The target is the prenyltransferase/squalene oxidase repeat-containing protein from Candidatus Aquicultor secundus, possibly a single domain of it.

Target sequence: YKGGFTLMAFGRNSIQPQNPDLINQTIYYLSNEQNDDGGFGPWKNHPIGSDPWSTGITLVGLTSYPGLVDKKVIERAVEWLCKNQLPSGYWKYHFIDEGSAYAYWGLTEALKFLGEI

Starting minibinder sequence: SLIREFIREAAGGDPSLFKELERVAKILSDELKEIGEFSDEEIEAMTILVVRNVAKPFKKYSKFVRKMAKEDQ

Backbone model:
């Protein structure tokens, strides 16, 4: 999740790192942290698995750099969010407001990136 | 304290938003410091900017989530 917040800070707030490779390295690390189910956890192979908060903010971060991110990473994360959305429209998380708010934010940005909205 | 005052204003009396914005501010300050490119004053200013920009989407989506959770009751 730390990389997602970092990319969001730089890409959505006109903040530029002095080292331009930082953005590319962060995108690469986040893409390799994606779990087999398509979601993201606090870090790669975390015991809790994928969660909506981590998946949501990672999508916000990655879609801040649409020319650099792998579309398949975004598509798999969207699939995870759709499969794990409860019938009520929210996601299970120990802080339900935060988990679902970031899931909606990340899903919205991912769908924009994919041209679906 | 300056960051915390901005967080209080951005939260608008919503305790859930206040808590999350504090969490975001902590994460961002720590990550920006770890990068090592920014002074403490720059980190404070950048953190305030980002917190203000996170508050809007978080308010929008958290209100939607609370409405959905109430309907589940």
């Amino acid at each position: 999740y730390k990389g997602g917040f970092t990319l969001m800070a730089f890409g959505r707030n006109s903040i530029q790192p002095q080292n331009p490779d930082l953005i590319n390295q962060t995108i690469y690390y986040l893409s390799n942290e994606q779990n087999d189910d398509g979601g993201f956890g606090p870090w790669k192979n975390h015991p809790i698995g994928s969660d909506p908060w981590s998946t949501g903010i990672t999508l916000v971060g990655l879609t801040s750099y649409p020319g650099l991110v792998d579309k398949k990473v975004i598509e798999r994360a969207v699939e995870w969010l759709c499969k794990n959305q409860l019938p009520s429209g929210y996601w299970k998380y120990h802080f339900i407001d935060e988990g679902s708010a970031y899931a909606y934010w990340g899903l919205t940005e991912a769908l924009k990136f994919l041209g679906e909205i | 304290s300056l960051i915390r005052e901005f967080i209080r204003e951005a939260a608008g009396g919503d305790p859930s938003l206040f808590k999350e914005l504090e969490r975001v501010a902590k994460i961002l300050s720590d990550e920006l410091k770890e990068i090592g490119e920014f002074s403490d004053e720059e980190i404070e200013a950048m953190t305030i900017l980002v917190v203000r920009n996170v508050a809007k989407p978080f308010k929008k989506y958290s209100k939607f989530v609370r409405k959905m959770a109430k309907e589940d009751q």

All structures and outcomes here are computed rather than measured, so every statement about binding is a prediction from a modeled interface.

The first variant is L49F+A69G, both in the binder's third helix. The starting design cannot be placed reliably on the target, so neither residue has known partners. The score is essentially unchanged. The variant's placement is just as uncertain, and the starting sequence remains the working design.

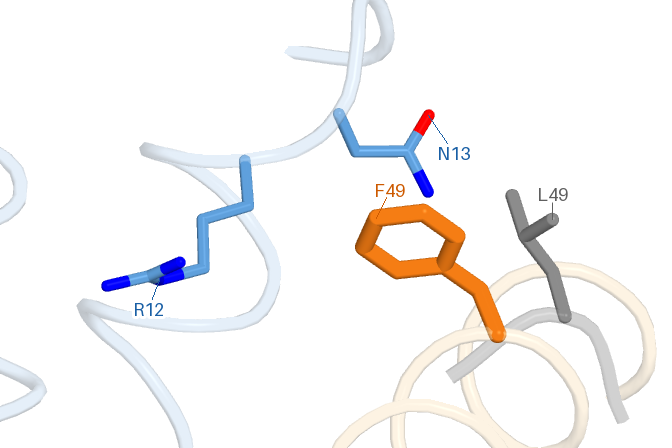
L49F near target R12 and N13, with the old side chain in gray, the new one in orange and target residues in blue. Dashes in these pictures mark polar contacts in a single prediction; some don't hold up in repeat predictions, and the text doesn't count them.

E37M+F58S replaces a loop glutamate and a third-helix phenylalanine, again without established contacts. This pair is expected to hurt. It removes a charge and an aromatic ring, but with no dependable model of the complex, neither loss can be singled out.

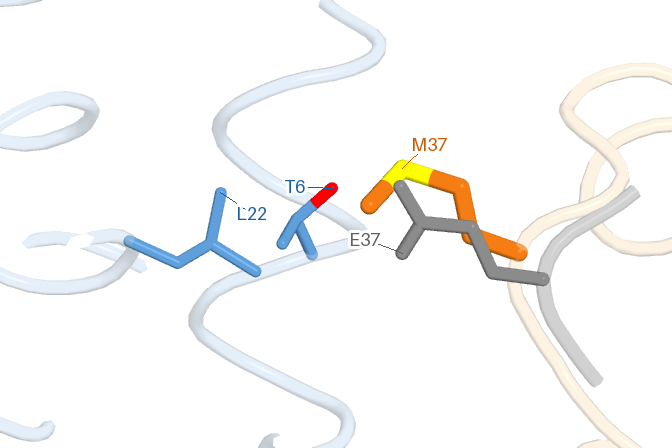
E37M with target T6 and L22, the old binder overlaid on the new pose.

S16R+Y61F adds a positive charge to the second helix and removes a hydroxyl from the third, at positions with no assignable partners. Predicted binding stays about level. The binder still has no settled position, and neither substitution is kept.

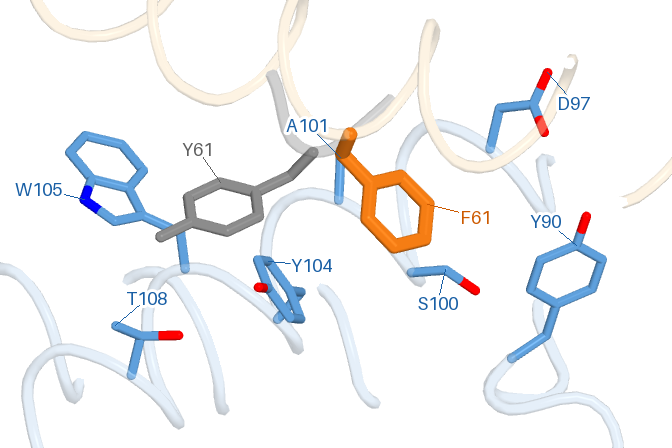
Y61F with target Y90, D97, S100, A101, Y104, W105 and T108.

K19R+L28V alters two second-helix residues whose contacts are likewise undefined. The variant is superior by the score and becomes the working design. A credible complex now emerges: R19 lies against target F95 and forms a salt bridge with target E98, while V28 touches target F5. Arginine's flat, charged end suits neighboring aromatic and acidic residues, which may help, although the two substitutions are not tested separately.

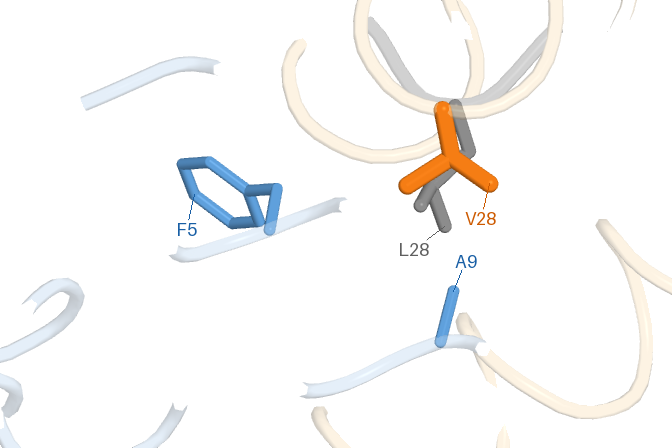
L28V with target F5 and A9.

V24A+K26D also falls in the second helix, where V24 touches target F5 and K26 has no lasting partner. It is predicted to strengthen binding and is carried forward. A24 still meets F5, and D26 stays out of contact. Binder S16 gains a hydrogen bond to target D97, and binder F38 reaches target I15 and Q16, while binder V50 leaves target M8. The smaller alanine may let the helix settle differently, but the charge reversal could also contribute.

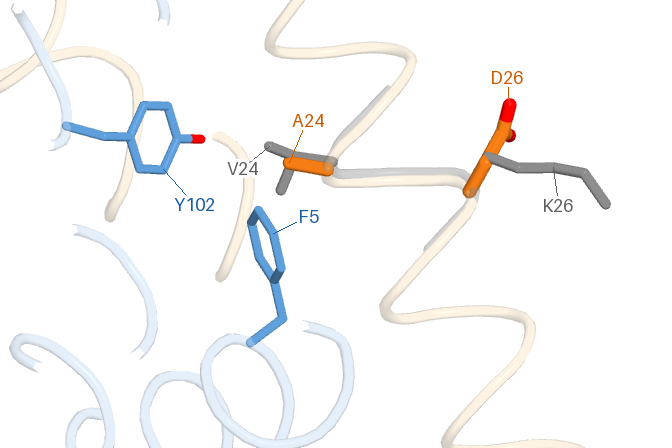
V24A and K26D with target F5 and Y102.

In L49I+Y61R, the original leucine touches target N13, and the tyrosine rests among target A101, Y104 and W105, hydrogen bonding to T108. The score hardly moves, so the working design stands. I49 touches target R12 as well as N13. R61 keeps A101 but trades the aromatic neighbors and hydrogen bond for a salt bridge with target D97, so gains and losses may cancel.

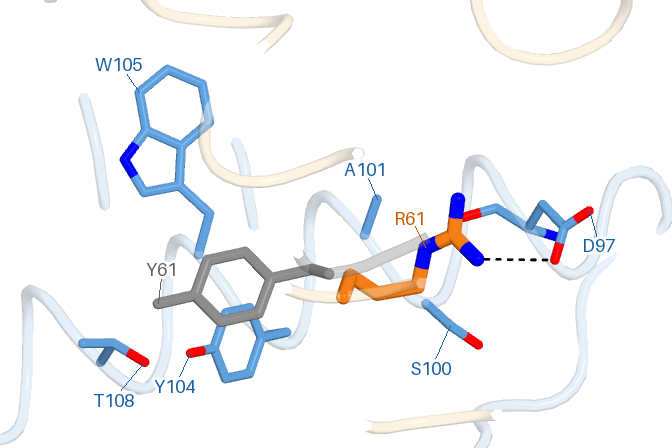
Y61R with target D97, S100, A101, Y104, W105 and T108.

N53Q lengthens a third-helix amide that touches target M8 and hydrogen bonds to target N13. No appreciable change in binding is predicted, and it is not adopted. The glutamine gives up both interactions and leans on target R12, suggesting that the asparagine's hydrogen bond is dispensable.

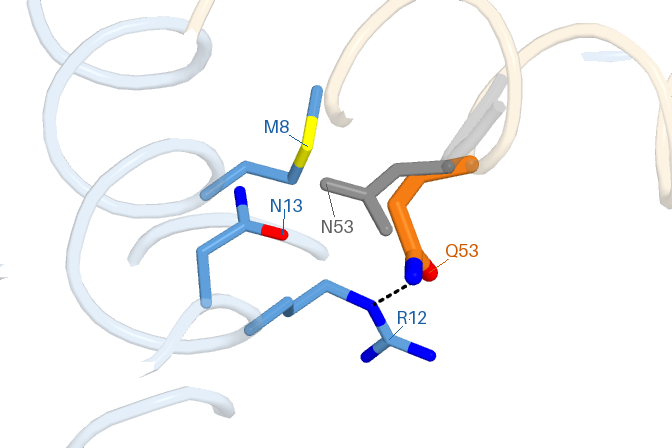
N53Q with target M8, R12 and N13.

E20I+R66K+M68G changes both of these helices. E20 hydrogen bonds to target W53 and Y102 while sitting close to the like-charged E98. R66 forms a salt bridge with target D97, and M68 touches target S88 and G89. The variant scores on a par with the working design and is set aside. I20 retains only contact with E98, K66 makes a backbone hydrogen bond with target Y90, and G68 merely grazes S88. Binder R23 replaces R19 as E98's salt-bridge partner. Relief of charge repulsion may offset some of the lost interactions.

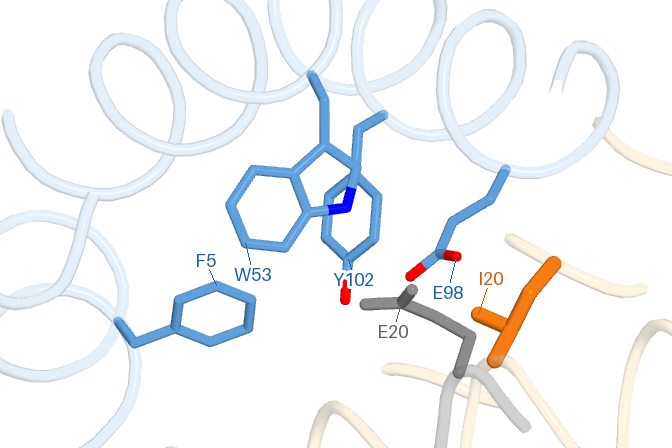
E20I with target F5, W53, E98 and Y102.

R23F+I35D replaces two second-helix residues: an arginine lying against target W53 and an isoleucine nestled against target F10 and L22. It is predicted to bind far more weakly and is dropped. The complex can no longer be modeled reliably. A carboxylate on a hydrophobic patch is a plausible cause, though losing the arginine beside the tryptophan may matter too.

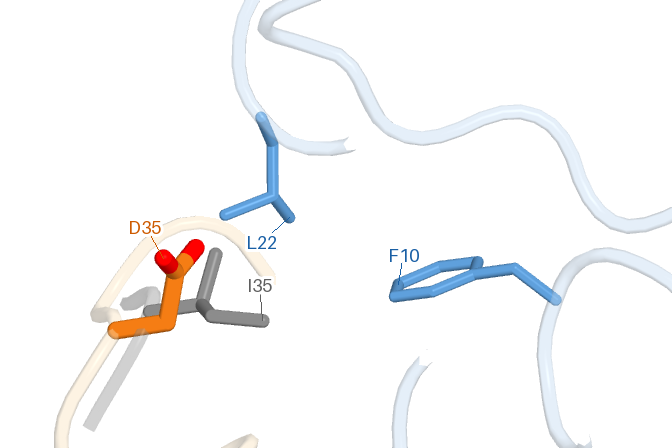
I35D with target F10 and L22.

I35V+E37A shortens that same isoleucine and the loop glutamate, which lies along target P17 and Q18 and hydrogen bonds to the Q18 backbone. The result is inferior by the score and is not kept. V35 holds target L22 but loses F10, while A37 keeps Q18 and a backbone hydrogen bond but loses P17. Binder F38 also leaves target I15 and Q16. Shorter side chains probably cover this region less well.

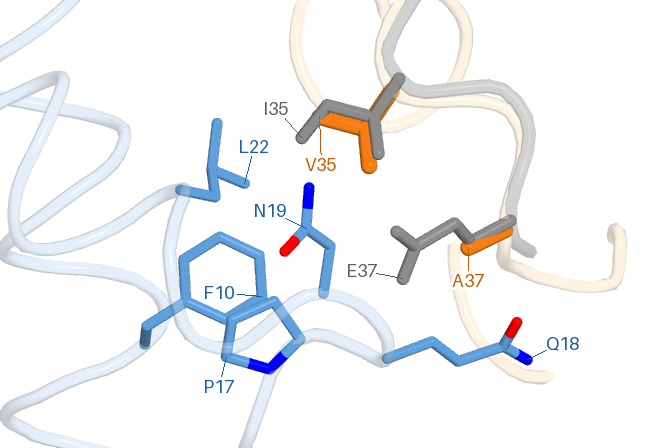
E37A and I35V with target F10, P17, Q18, N19 and L22.

E20Q+L49F neutralizes the glutamate bonded to target W53 and Y102 and enlarges the leucine beside target N13. The combination is expected to hurt, leaving the working design as it is. Q20 touches target E98 but makes neither hydrogen bond, and F49 touches target R12 and N13. The missing bonds may explain the drop, although the phenylalanine's share is unknown.

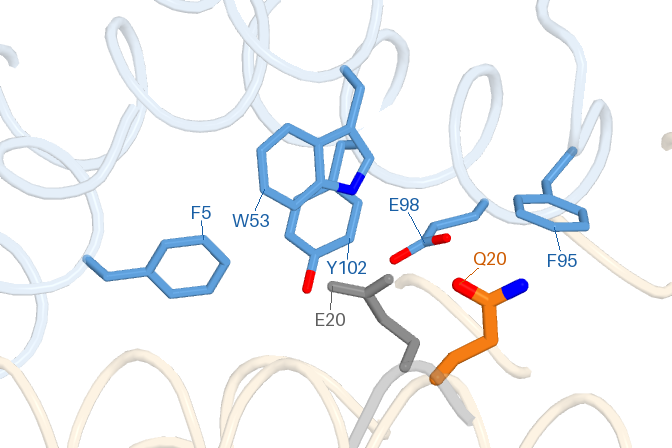
E20Q with target F5, W53, F95, E98 and Y102.

F64M swaps a third-helix ring resting on target Y104 for a flexible side chain. This variant is predicted to bind more tightly and becomes the working design. M64 keeps Y104, and binder R23 gains a salt bridge with target E98, while binder F58 and M68 lose target D97 and S88, respectively. Methionine may mold better to the tyrosine, though the contacts do not clearly account for the gain.

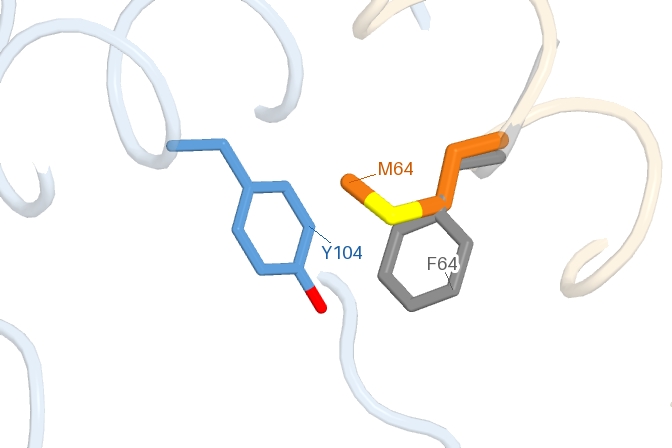
F64M with target Y104.

E20Q is now tried alone, with the glutamate still hydrogen bonded to target W53 and Y102. It is predicted to weaken binding and is discarded. Glutamine again loses both bonds, suggesting that a carboxylate accepts them better, despite target E98 nearby. The E20I variant held level without them, but its accompanying substitutions or its hydrophobic side chain may have compensated.

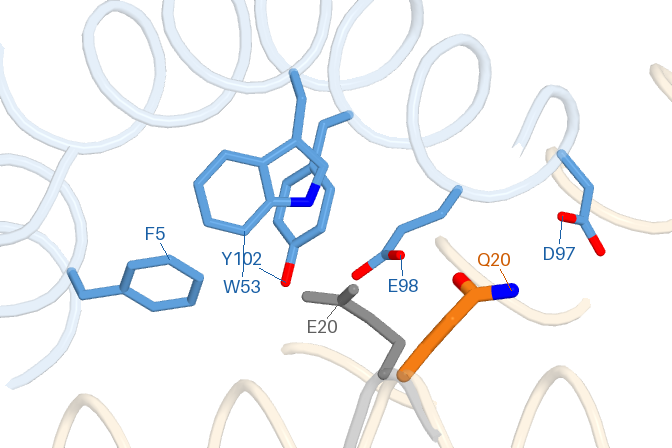
E20Q with target F5, W53, D97, E98 and Y102.

E31N puts a shorter, neutral residue where a second-helix glutamate touches target K2. By the score it is inferior, so the glutamate stays. N31 keeps K2 and adds a hydrogen bond to target T6, but binder I35 loses target F10, binder F38 loses target I15, and binder S16 loses its bond to target D97. The new bond apparently does not repay those losses or the removal of a negative charge near the lysine.

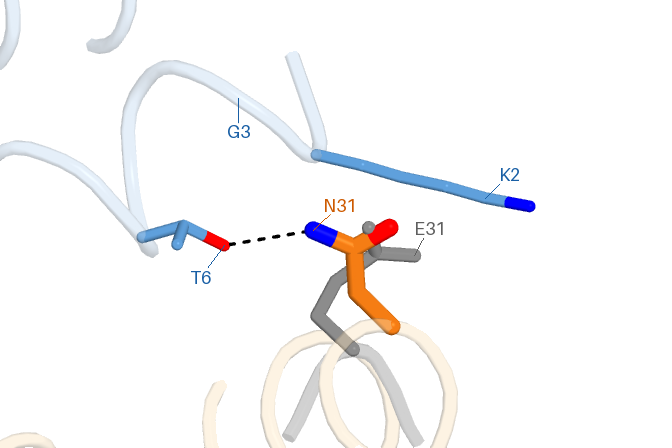
E31N with target K2, G3 and T6.

T47V+N53Q pairs two third-helix substitutions. T47 has no persistent partner, while N53 now touches target M8 and R12 and hydrogen bonds to N13. Predicted binding is much the same, and neither is retained. V47 remains out of contact, and Q53 hydrogen bonds to target N13 and the R12 backbone. Either amide seems acceptable here.

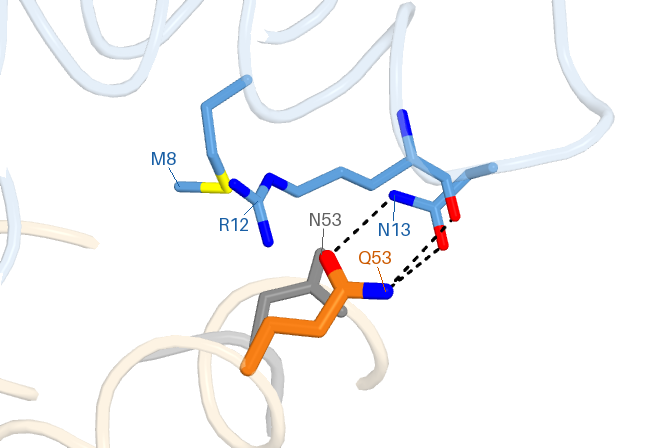
N53Q with target M8, R12 and N13.

E37A+V54L trims the loop glutamate beside target P17 and Q18 and enlarges a third-helix valine that rests on target W105. It is expected to hurt greatly and is abandoned. No trustworthy placement remains. The earlier E37A variant fell less and stayed docked, so leucine crowding the tryptophan is a reasonable suspect, though V54L is not isolated.

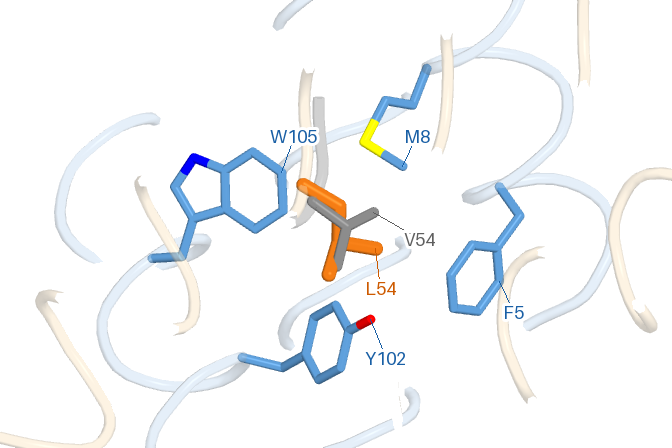
V54L with target F5, M8, Y102 and W105.

V28L+M46I+K63R restores the starting leucine where V28 touches target F5. In the third helix, it replaces a methionine spanning target A9, F10, N13 and I15, and a lysine with no regular partner. The variant is predicted to strengthen binding and is adopted. L28 reaches target F5 and T6, I46 touches only target I15, and R63 stays clear. Binder E31 leaves target K2 and hydrogen bonds to the G3 and T6 backbone and the T6 side chain. These bonds may contribute, but no single substitution can be credited. Both directions of the swap at position 28 accompany gains, so its preference remains unresolved.

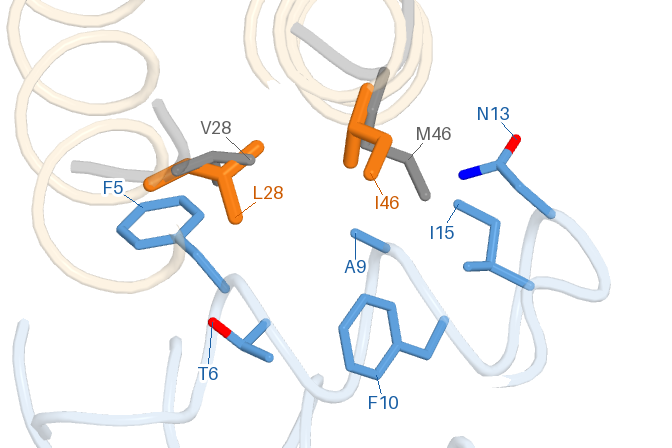
M46I and V28L with target F5, T6, A9, F10, N13 and I15.

This is the best design overall, far superior to the start by the score and with a confidently modeled interface. It carries K19R+V24A+K26D+M46I+K63R+F64M.

Final sequence: SLIREFIREAAGGDPSLFRELERAADILSDELKEIGEFSDEEIEAITILVVRNVAKPFKKYSRMVRKMAKEDQ

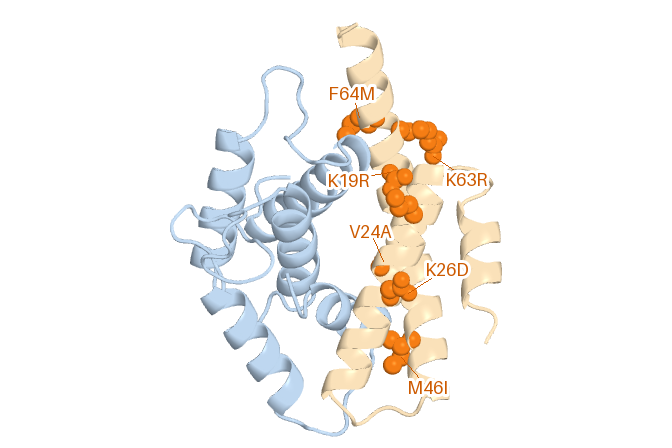
The final complex, with the target pale blue, the binder pale orange and side chains differing from the start as orange spheres.

The predictions favor a binder that covers the target's exposed hydrophobic residues with well-fitted nonpolar side chains. Binder A24, I27, L28 and V54 surround target F5, binder L32 and F38 cover target F10, and binder I35 meets target L22. Binder V54, P57, F58, Y61 and V65 cover the target helix bearing A101, Y102, Y104 and W105, with methionine preferred over phenylalanine at binder position 64.

Among polar residues, the models favor glutamate over glutamine at binder position 20, facing target W53 and Y102, and over asparagine at position 31, near target G3 and T6. Binder E37 lies along the target loop from P17 to N19, and binder R19 and R66 pair with target E98 and D97. Binder position 53 accepts either amide, and positions 49, 61, 66 and 68 show some latitude.

On this evidence, E20Q and E31N are best avoided. Combined substitutions also argue, less directly, against a charged or smaller residue at binder position 35, replacing R23, E37 or F58, and adding bulk at position 54.